# Editing a minibinder against a MarR family regulator

The target is a MarR family transcriptional regulator from Oscillospiraceae.

Target sequence: MICQNLVEELEEAYTLITVVEEEMVENAKKLDLSLAEVHMLQAIGKNKEKGRTISELAAERYITLSSVTIAVNKLARKGYVLKTKAQRDGRVVYARLTEQGERVDRLYRRFHQSLAHNMVEGFSEEEKQVLLKGIGRLNNFLQHRIEKMEASK

Starting binder: MDEKLRRLLEEAERLADELNRLDMRFFDLVMKKGIEEVSAPATDEFFDAADEAIEILDESSQEGKLSEDAIERLRELVARAREAADAMS

Here is the predicted structure of the unmutated complex.
Amino acid sequence: MICQNLVEELEEAYTLITVVEEEMVENAKKLDLSLAEVHMLQAIGKNKEKGRTISELAAERYITLSSVTIAVNKLARKGYVLKTKAQRDGRVVYARLTEQGERVDRLYRRFHQSLAHNMVEGFSEEEKQVLLKGIGRLNNFLQHRIEKMEASK
Amino acid sequence: MDEKLRRLLEEAERLADELNRLDMRFFDLVMKKGIEEVSAPATDEFFDAADEAIEILDESSQEGKLSEDAIERLRELVARAREAADAMS
């Protein structure tokens, strides 16, 4: 019974987060971005100073190197991303955010901070730690499943 | 937990709640107008203040890192975020 309620809540949360994020993209039509492109900007923005390699992005996003390359090239043409080559190895390409890419990333990062705050508002520190433990267990389970799928290929 | 630390933690929570209310105002404005119609300098200032405030709040949650200086800085940042949010509307 408790496990079924948790399944329902996880499915609903995923749906509602997606709906809200799509609305934010829709209300910014002049930016000419898809939600997938916004998520790529967020992934790139995790290392603001140096940026991220194509390989790092592919691993984090669980998609192919060619898919990341296509997305990064589109974002660069739109002015959201700057590509640079590694100083010691010109074959390594870093993607980093332009000022406009940073504004989009920061908008969505603020939204995610608000979700976290509202989720735990009024919780004791002990209650927050239990929640973090549960989420951590979910993440570990899913990462392990992904590794298993890659090994069977 | 001593009384001084308890008061600092309560103040930090109050400031975090205010920052969240400012985030909600910002999101409401963006959903109504679109991000490109909101003042870019005010948006950038809001982001800068909010990002630093969250860093302080995250460090404070690690026990023994909450000081009076941290709270005073947090008050400054929330006030800056509030001013920036007001300038958007």

Every structure and binding effect described here is a computed prediction, and none has been measured.

1. Changing F to L at position 26 should make binding much tighter. The aromatic ring in the binder's first helix rests against target L107, and the smaller leucine keeps that contact. Binder D23 also settles against target R110, its salt bridge partner. Leucine may cover this greasy spot while letting the helix sit more snugly, though the contacts change little for so large a gain. The edit is kept, and this design becomes the running best.

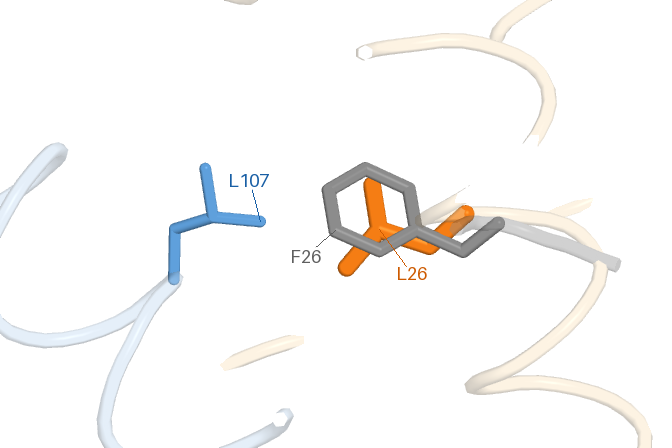
F to L at position 26 beside target L107, with the old side chain in gray, the new one in orange and the target in blue. In every panel, a dashed line is a polar contact in that particular model; some don't hold up in repeat predictions, and the text doesn't count them.

2. With M to A at position 88, predicted binding comes out far weaker than for the running best. Neither side chain, in the third helix, makes lasting contact with the target. Yet binder L26 loses target L107, and binder F27 trades target R110 and S114 for M24. The effect looks indirect, perhaps because methionine helps hold the binder's own helices in place.

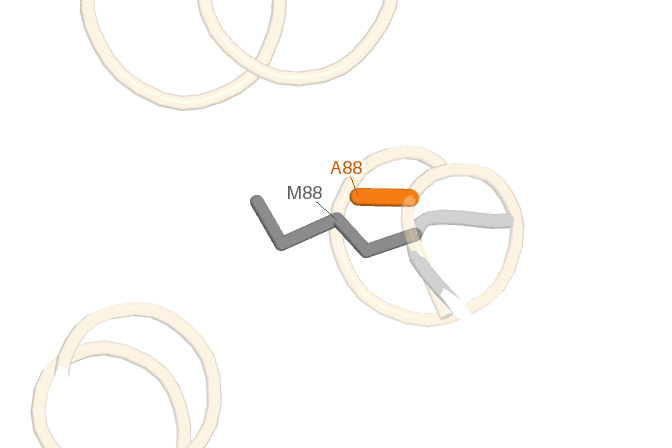
M to A at position 88, with no target residue near enough to draw.

3. Introduced together, A to D at position 40 and F to W at position 47 are a large predicted setback. Both lie in the second helix. Binder A40 grazes target R103, while the aspartate has no stable partner. Tryptophan stays in the phenylalanine's site by target R106 and L107 and reaches R103, but binder L26 loses target L107, and F27 loses R110 and S114. The bigger ring may displace the first helix, although the two edits cannot be judged separately.

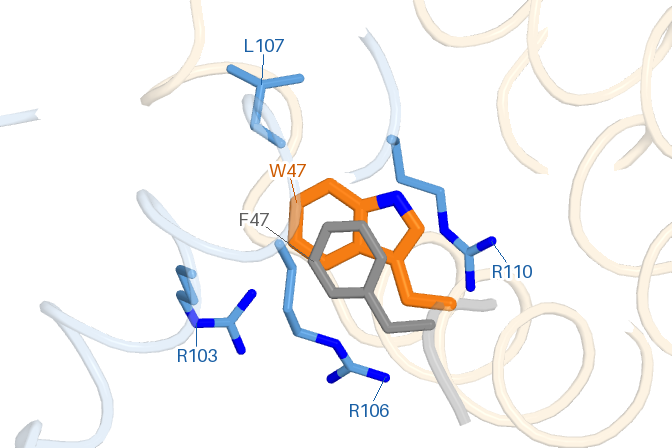
F to W at position 47 among target R103, R106, L107 and R110.

4. If D to L at position 44 is engineered into this binder, the target is expected to find it a much looser partner. The aspartate, in the second helix, sits near the like charge of target E99 but forms a salt bridge with R103. With leucine, the binder cannot be placed reliably on the target. The charge pair probably matters more than relief from the nearby repulsion.

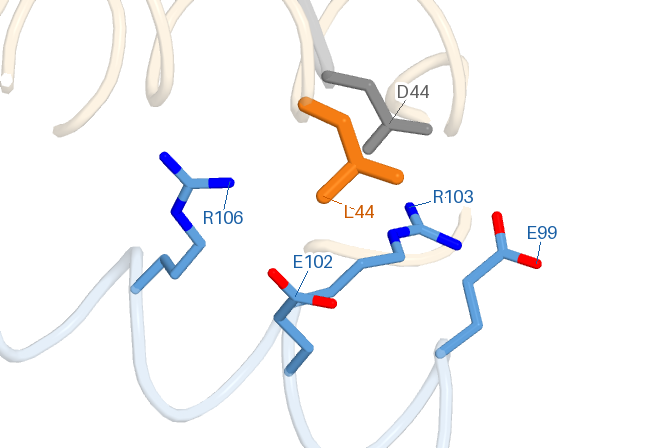
D to L at position 44 near target E99, E102, R103 and R106.

5. After D to W at position 48, modelled binding deteriorates sharply. This second-helix aspartate pairs with target R106, whereas tryptophan finds nothing to hold. Binder F47 also loses its backbone hydrogen bond with R106, and a new salt bridge from binder D51 to target R110 does not make up the difference. This arginine seems to want an opposite charge more than a broad ring.

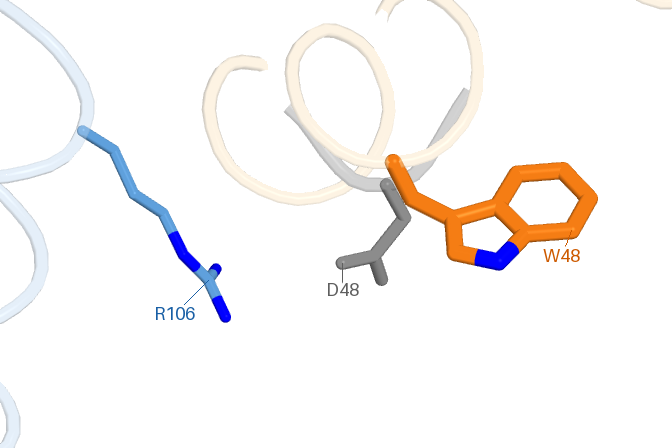
D to W at position 48 next to target R106.

6. Changing E to S at position 36 should weaken binding. The glutamate, in the loop between the first two helices, lies along target K30, while serine only brushes K30 and L31. A long side chain probably provides surface for the lysine to lean on, with a favorable charge as a bonus.

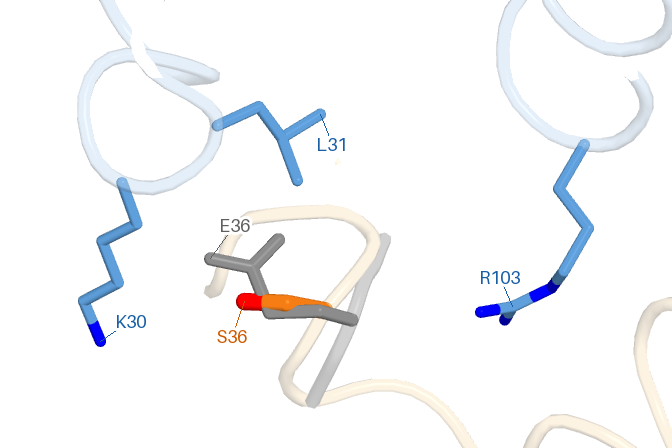
E to S at position 36 with target K30, L31 and R103.

7. With E to Y at position 36 and A to Q at position 50, computed binding comes out far weaker than for the running best. The edits replace the loop's contact with target K30 and the small second-helix side chain tucked against target R110. No trustworthy bound arrangement emerges. Either larger residue could crowd its site, and the blame cannot be divided.

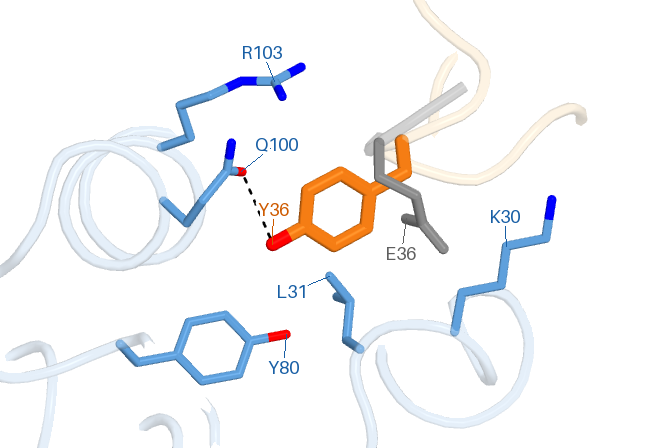
E to Y at position 36 with target K30, L31, Y80, Q100 and R103.

8. Introduced into this binder, V to W at position 30 is a major predicted setback. Valine, in the first helix, touches target L107. Tryptophan keeps that contact and reaches target M24, A28 and Y108, but binder F27 shifts toward M24 and loses L107, R110 and S114. The big ring appears to win its contacts at the expense of a well-seated neighbor.

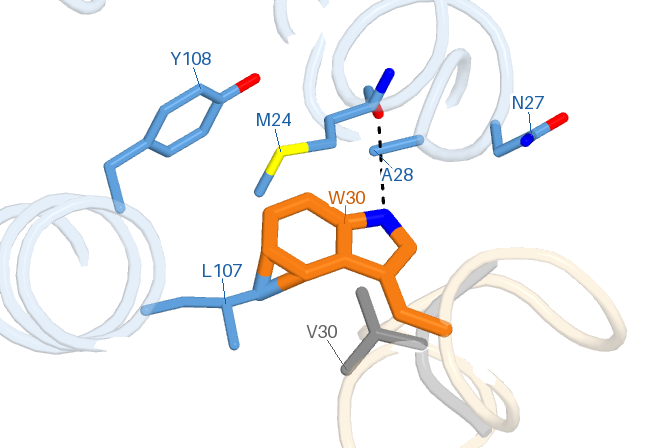
V to W at position 30 among target M24, N27, A28, L107 and Y108.

9. If D to Y at position 44 is built in, the target should find this binder a far looser partner. Tyrosine lies against target E99, E102 and R103 and hydrogen bonds to the backbone of E99. However, the salt bridge to R103 is gone, and binder I54 slips off target Q113. As with leucine, extra surface seems a poor substitute for the negative charge.

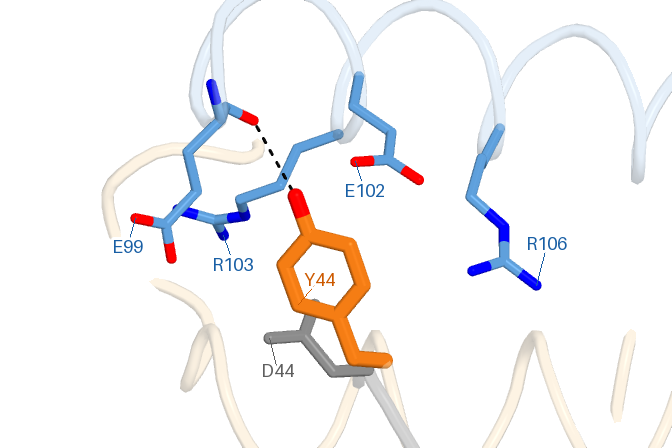
D to Y at position 44 near target E99, E102, R103 and R106.

10. After F to I at position 47, predicted binding falls steeply. Phenylalanine spans target R106, L107 and R110, while isoleucine reaches only R106. Binder F27 also loses target L107, and binder D17 loses its hydrogen bond to H117. A flat ring suits a site lined by leucine and the long stems of arginines, and a short, branched side chain probably leaves it underfilled.

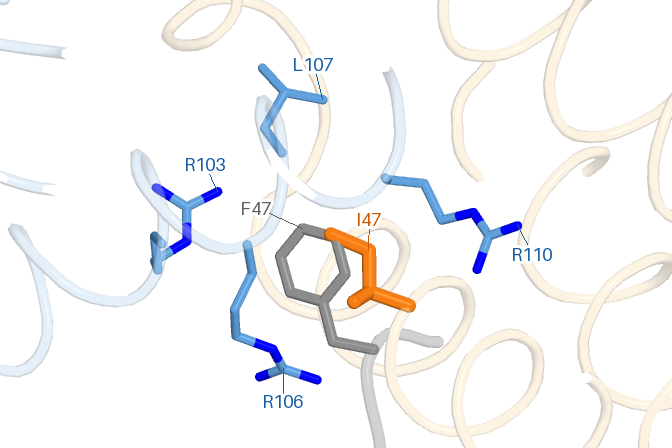
F to I at position 47 among target R103, R106, L107 and R110.

11. Changing M to Q at position 24 should tighten binding. The binder's methionine, in the first helix, has no persistent partner on the target. Glutamine is about as long but ends in an amide, which hydrogen bonds to target S114. That added polar contact likely explains the gain, and the edit joins L26 in the new running best.

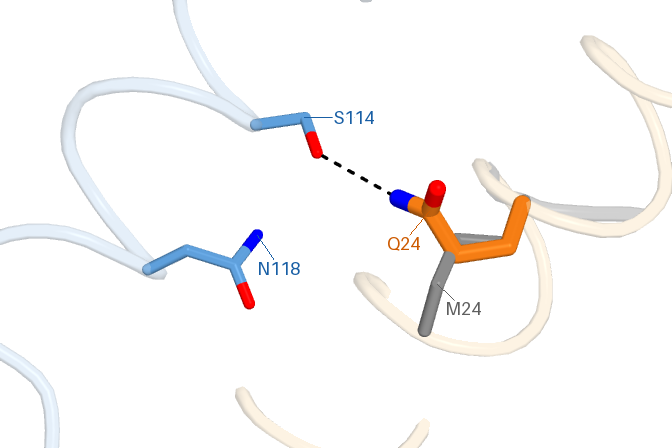
M to Q at position 24 beside target S114 and N118.

12. With N to V at position 20 and A to S at position 40, modelled binding comes out much weaker than for the running best, and the binder's placement becomes uncertain. Binder N20, in the first helix, hydrogen bonds to target S114 and N118 and rests on H117, while A40 only skims target R103. Valine's side chain cannot make those bonds, which makes it the likelier culprit, but neither edit is tested alone.

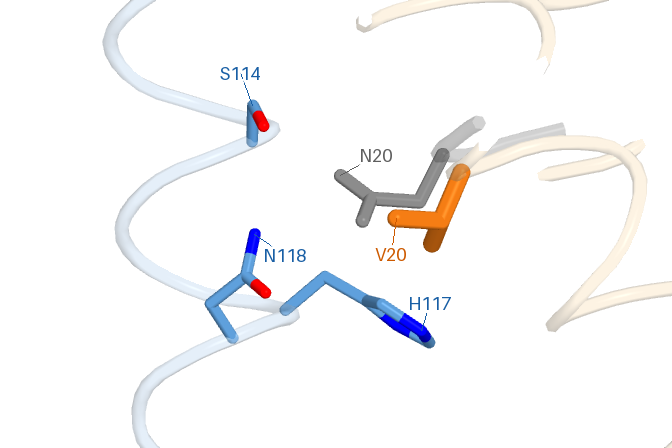
N to V at position 20 with target S114, H117 and N118.

13. Introduced together, G to N at position 34 and F to A at position 47 are a severe predicted setback. The loop glycine lies at the fringe of target N27 and A28, and the phenylalanine covers R106, L107 and R110. The edited binder has no dependable docked position. Removing the ring fits the loss seen with isoleucine, though replacing a flexible glycine may also strain the loop.

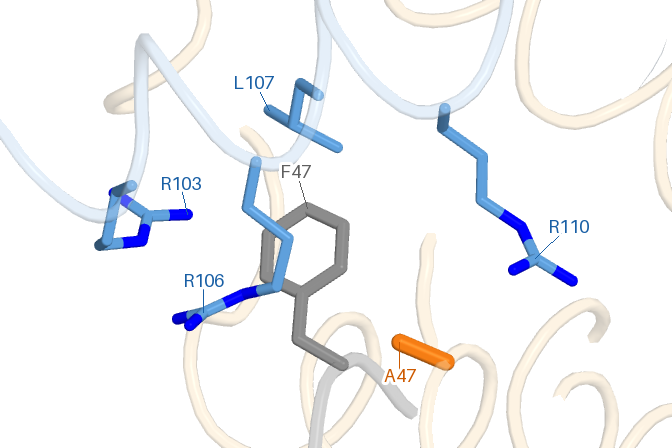
F to A at position 47 among target R103, R106, L107 and R110.

14. If E to D at position 36 is engineered in, the target is predicted to find the binder a looser partner. Aspartate keeps both the charge and the contact with target K30, but binder M31 loses a backbone hydrogen bond with target N27. Taken with the serine result, this suggests that glutamate's length matters and charge alone is not enough.

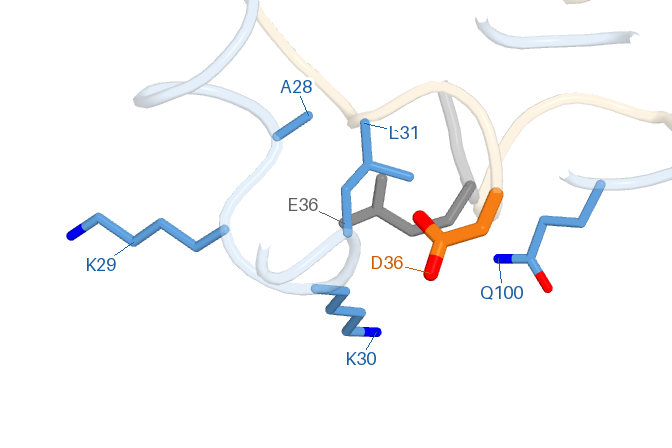
E to D at position 36 near target A28, K29, K30, L31 and Q100.

15. After V to L at position 38 and D to Q at position 58, computed binding improves. In the loop, valine's faint contact with target R103 disappears with leucine. In the second helix, glutamine just reaches target Q113, where aspartate had no regular partner. These marginal contacts do not explain the gain, and neither edit can claim it alone. Both are carried into the running best.

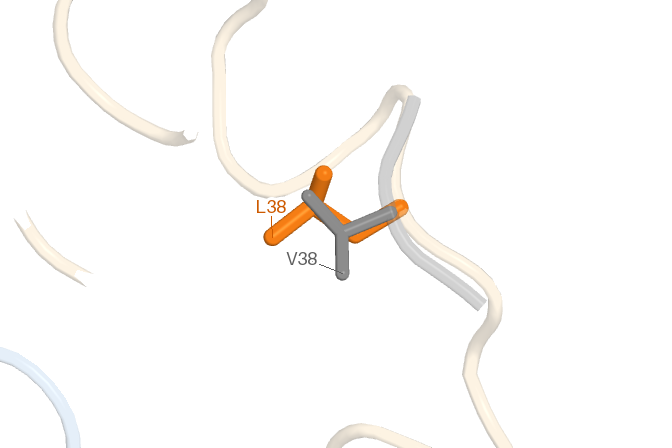
V to L at position 38, with no target residue close enough to show.

16. Changing M to S at position 31 and G to M at position 34 should weaken binding greatly. Binder M31, late in the first helix, lies across target E23 and M24, with G34 just beyond it near target N27 and A28. The edited complex is too uncertain to read contacts from. Serine may give up needed nonpolar surface, methionine may disturb the loop, or both.

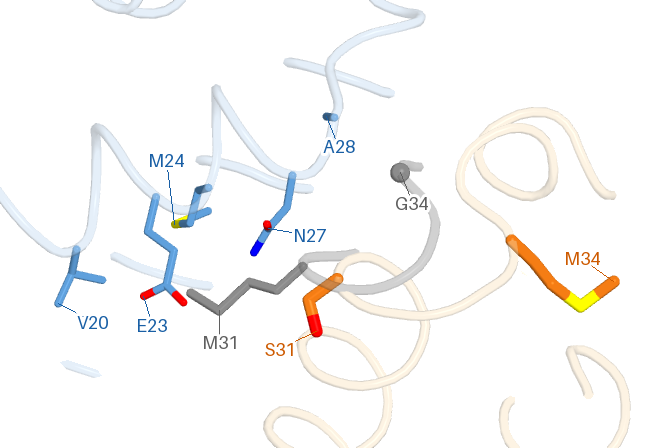
M to S at position 31 and G to M at position 34, with target V20, E23, M24, N27 and A28.

17. With N to S at position 20 and M to F at position 31, predicted binding comes out weaker than for the running best. Serine keeps target H117 and the hydrogen bond to N118 but loses the bond to S114. Phenylalanine covers target E23 and M24 as methionine does, and adds a backbone hydrogen bond with N27. The missing S114 bond is a plausible cause, though the ring may share responsibility.

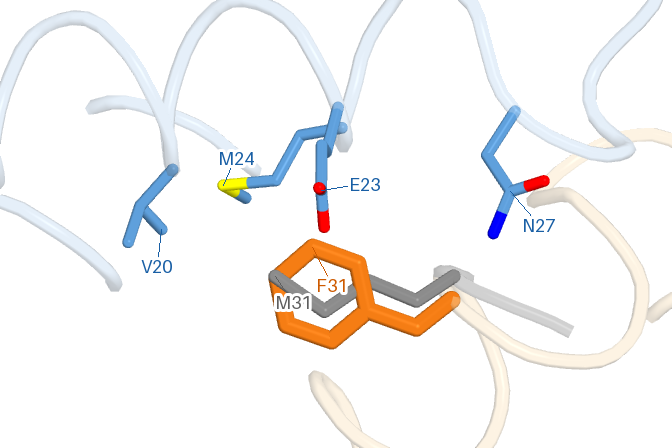
M to F at position 31 against target V20, E23, M24 and N27.

18. Introduced into this binder, D to N at position 44 is a large predicted setback. Asparagine has nearly the same shape as aspartate, but the salt bridge to target R103 becomes a plain hydrogen bond. Binder Q24 and F27 both lose target S114, and I54 loses Q113. Leucine, tyrosine and asparagine all fare badly here, which points to the charge as the important feature.

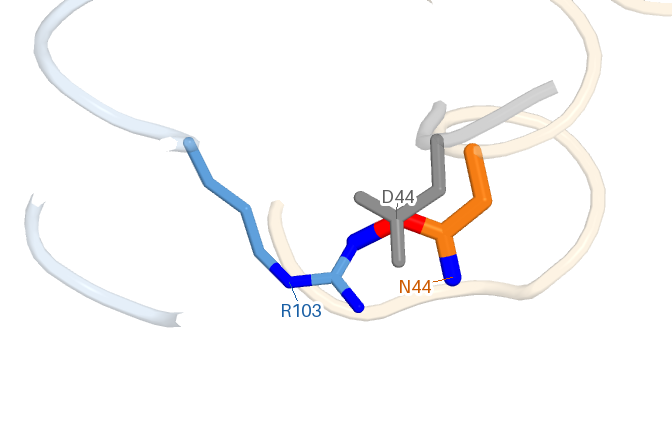
D to N at position 44 facing target R103.

The best design overall comes from round 15. It carries M to Q at position 24, F to L at position 26, V to L at position 38 and D to Q at position 58. It is predicted to bind far better than the starting binder, and its interface is modelled with confidence.

Final binder: MDEKLRRLLEEAERLADELNRLDQRLFDLVMKKGIEELSAPATDEFFDAADEAIEILQESSQEGKLSEDAIERLRELVARAREAADAMS

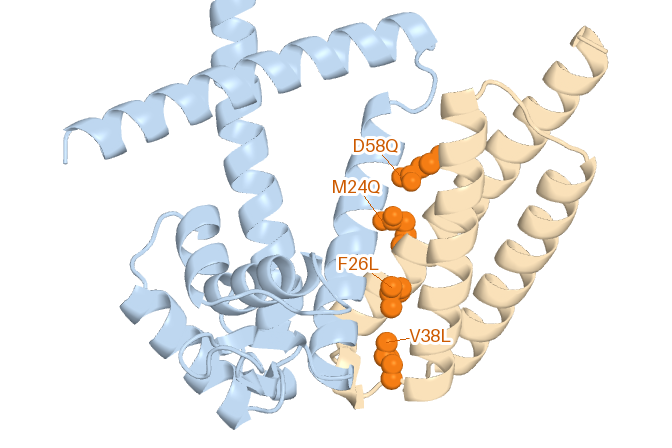
The final complex, with the target in pale blue, the binder in pale orange and the side chains that differ from the start as orange spheres.

The predictions favor a binder that surrounds target L107 with nonpolar side chains of the right size: leucine at 26, valine at 30, and phenylalanine at 27 and 47, where the rings also meet target R110. Around that core they favor aspartates at 44 and 48, paired with target R103 and R106. Binder D23, E37 and D51 form further salt bridges, though no round edits them. Near target S114 and N118, the amides of binder N20 and Q24 supply hydrogen bonds. At the other end, the long side chains of binder M31 and E36 suit target M24 and K30 respectively.

The predictions argue against removing the charge at 44 or 48, shortening E36, shrinking F47 or trimming M88, even though it lies away from the interface. Replacing G34 also fares badly, although it is only tried alongside other edits. Above all, they discourage adding bulk just to touch more of the target, since large rings at 30 and 44 make new contacts while established ones come apart.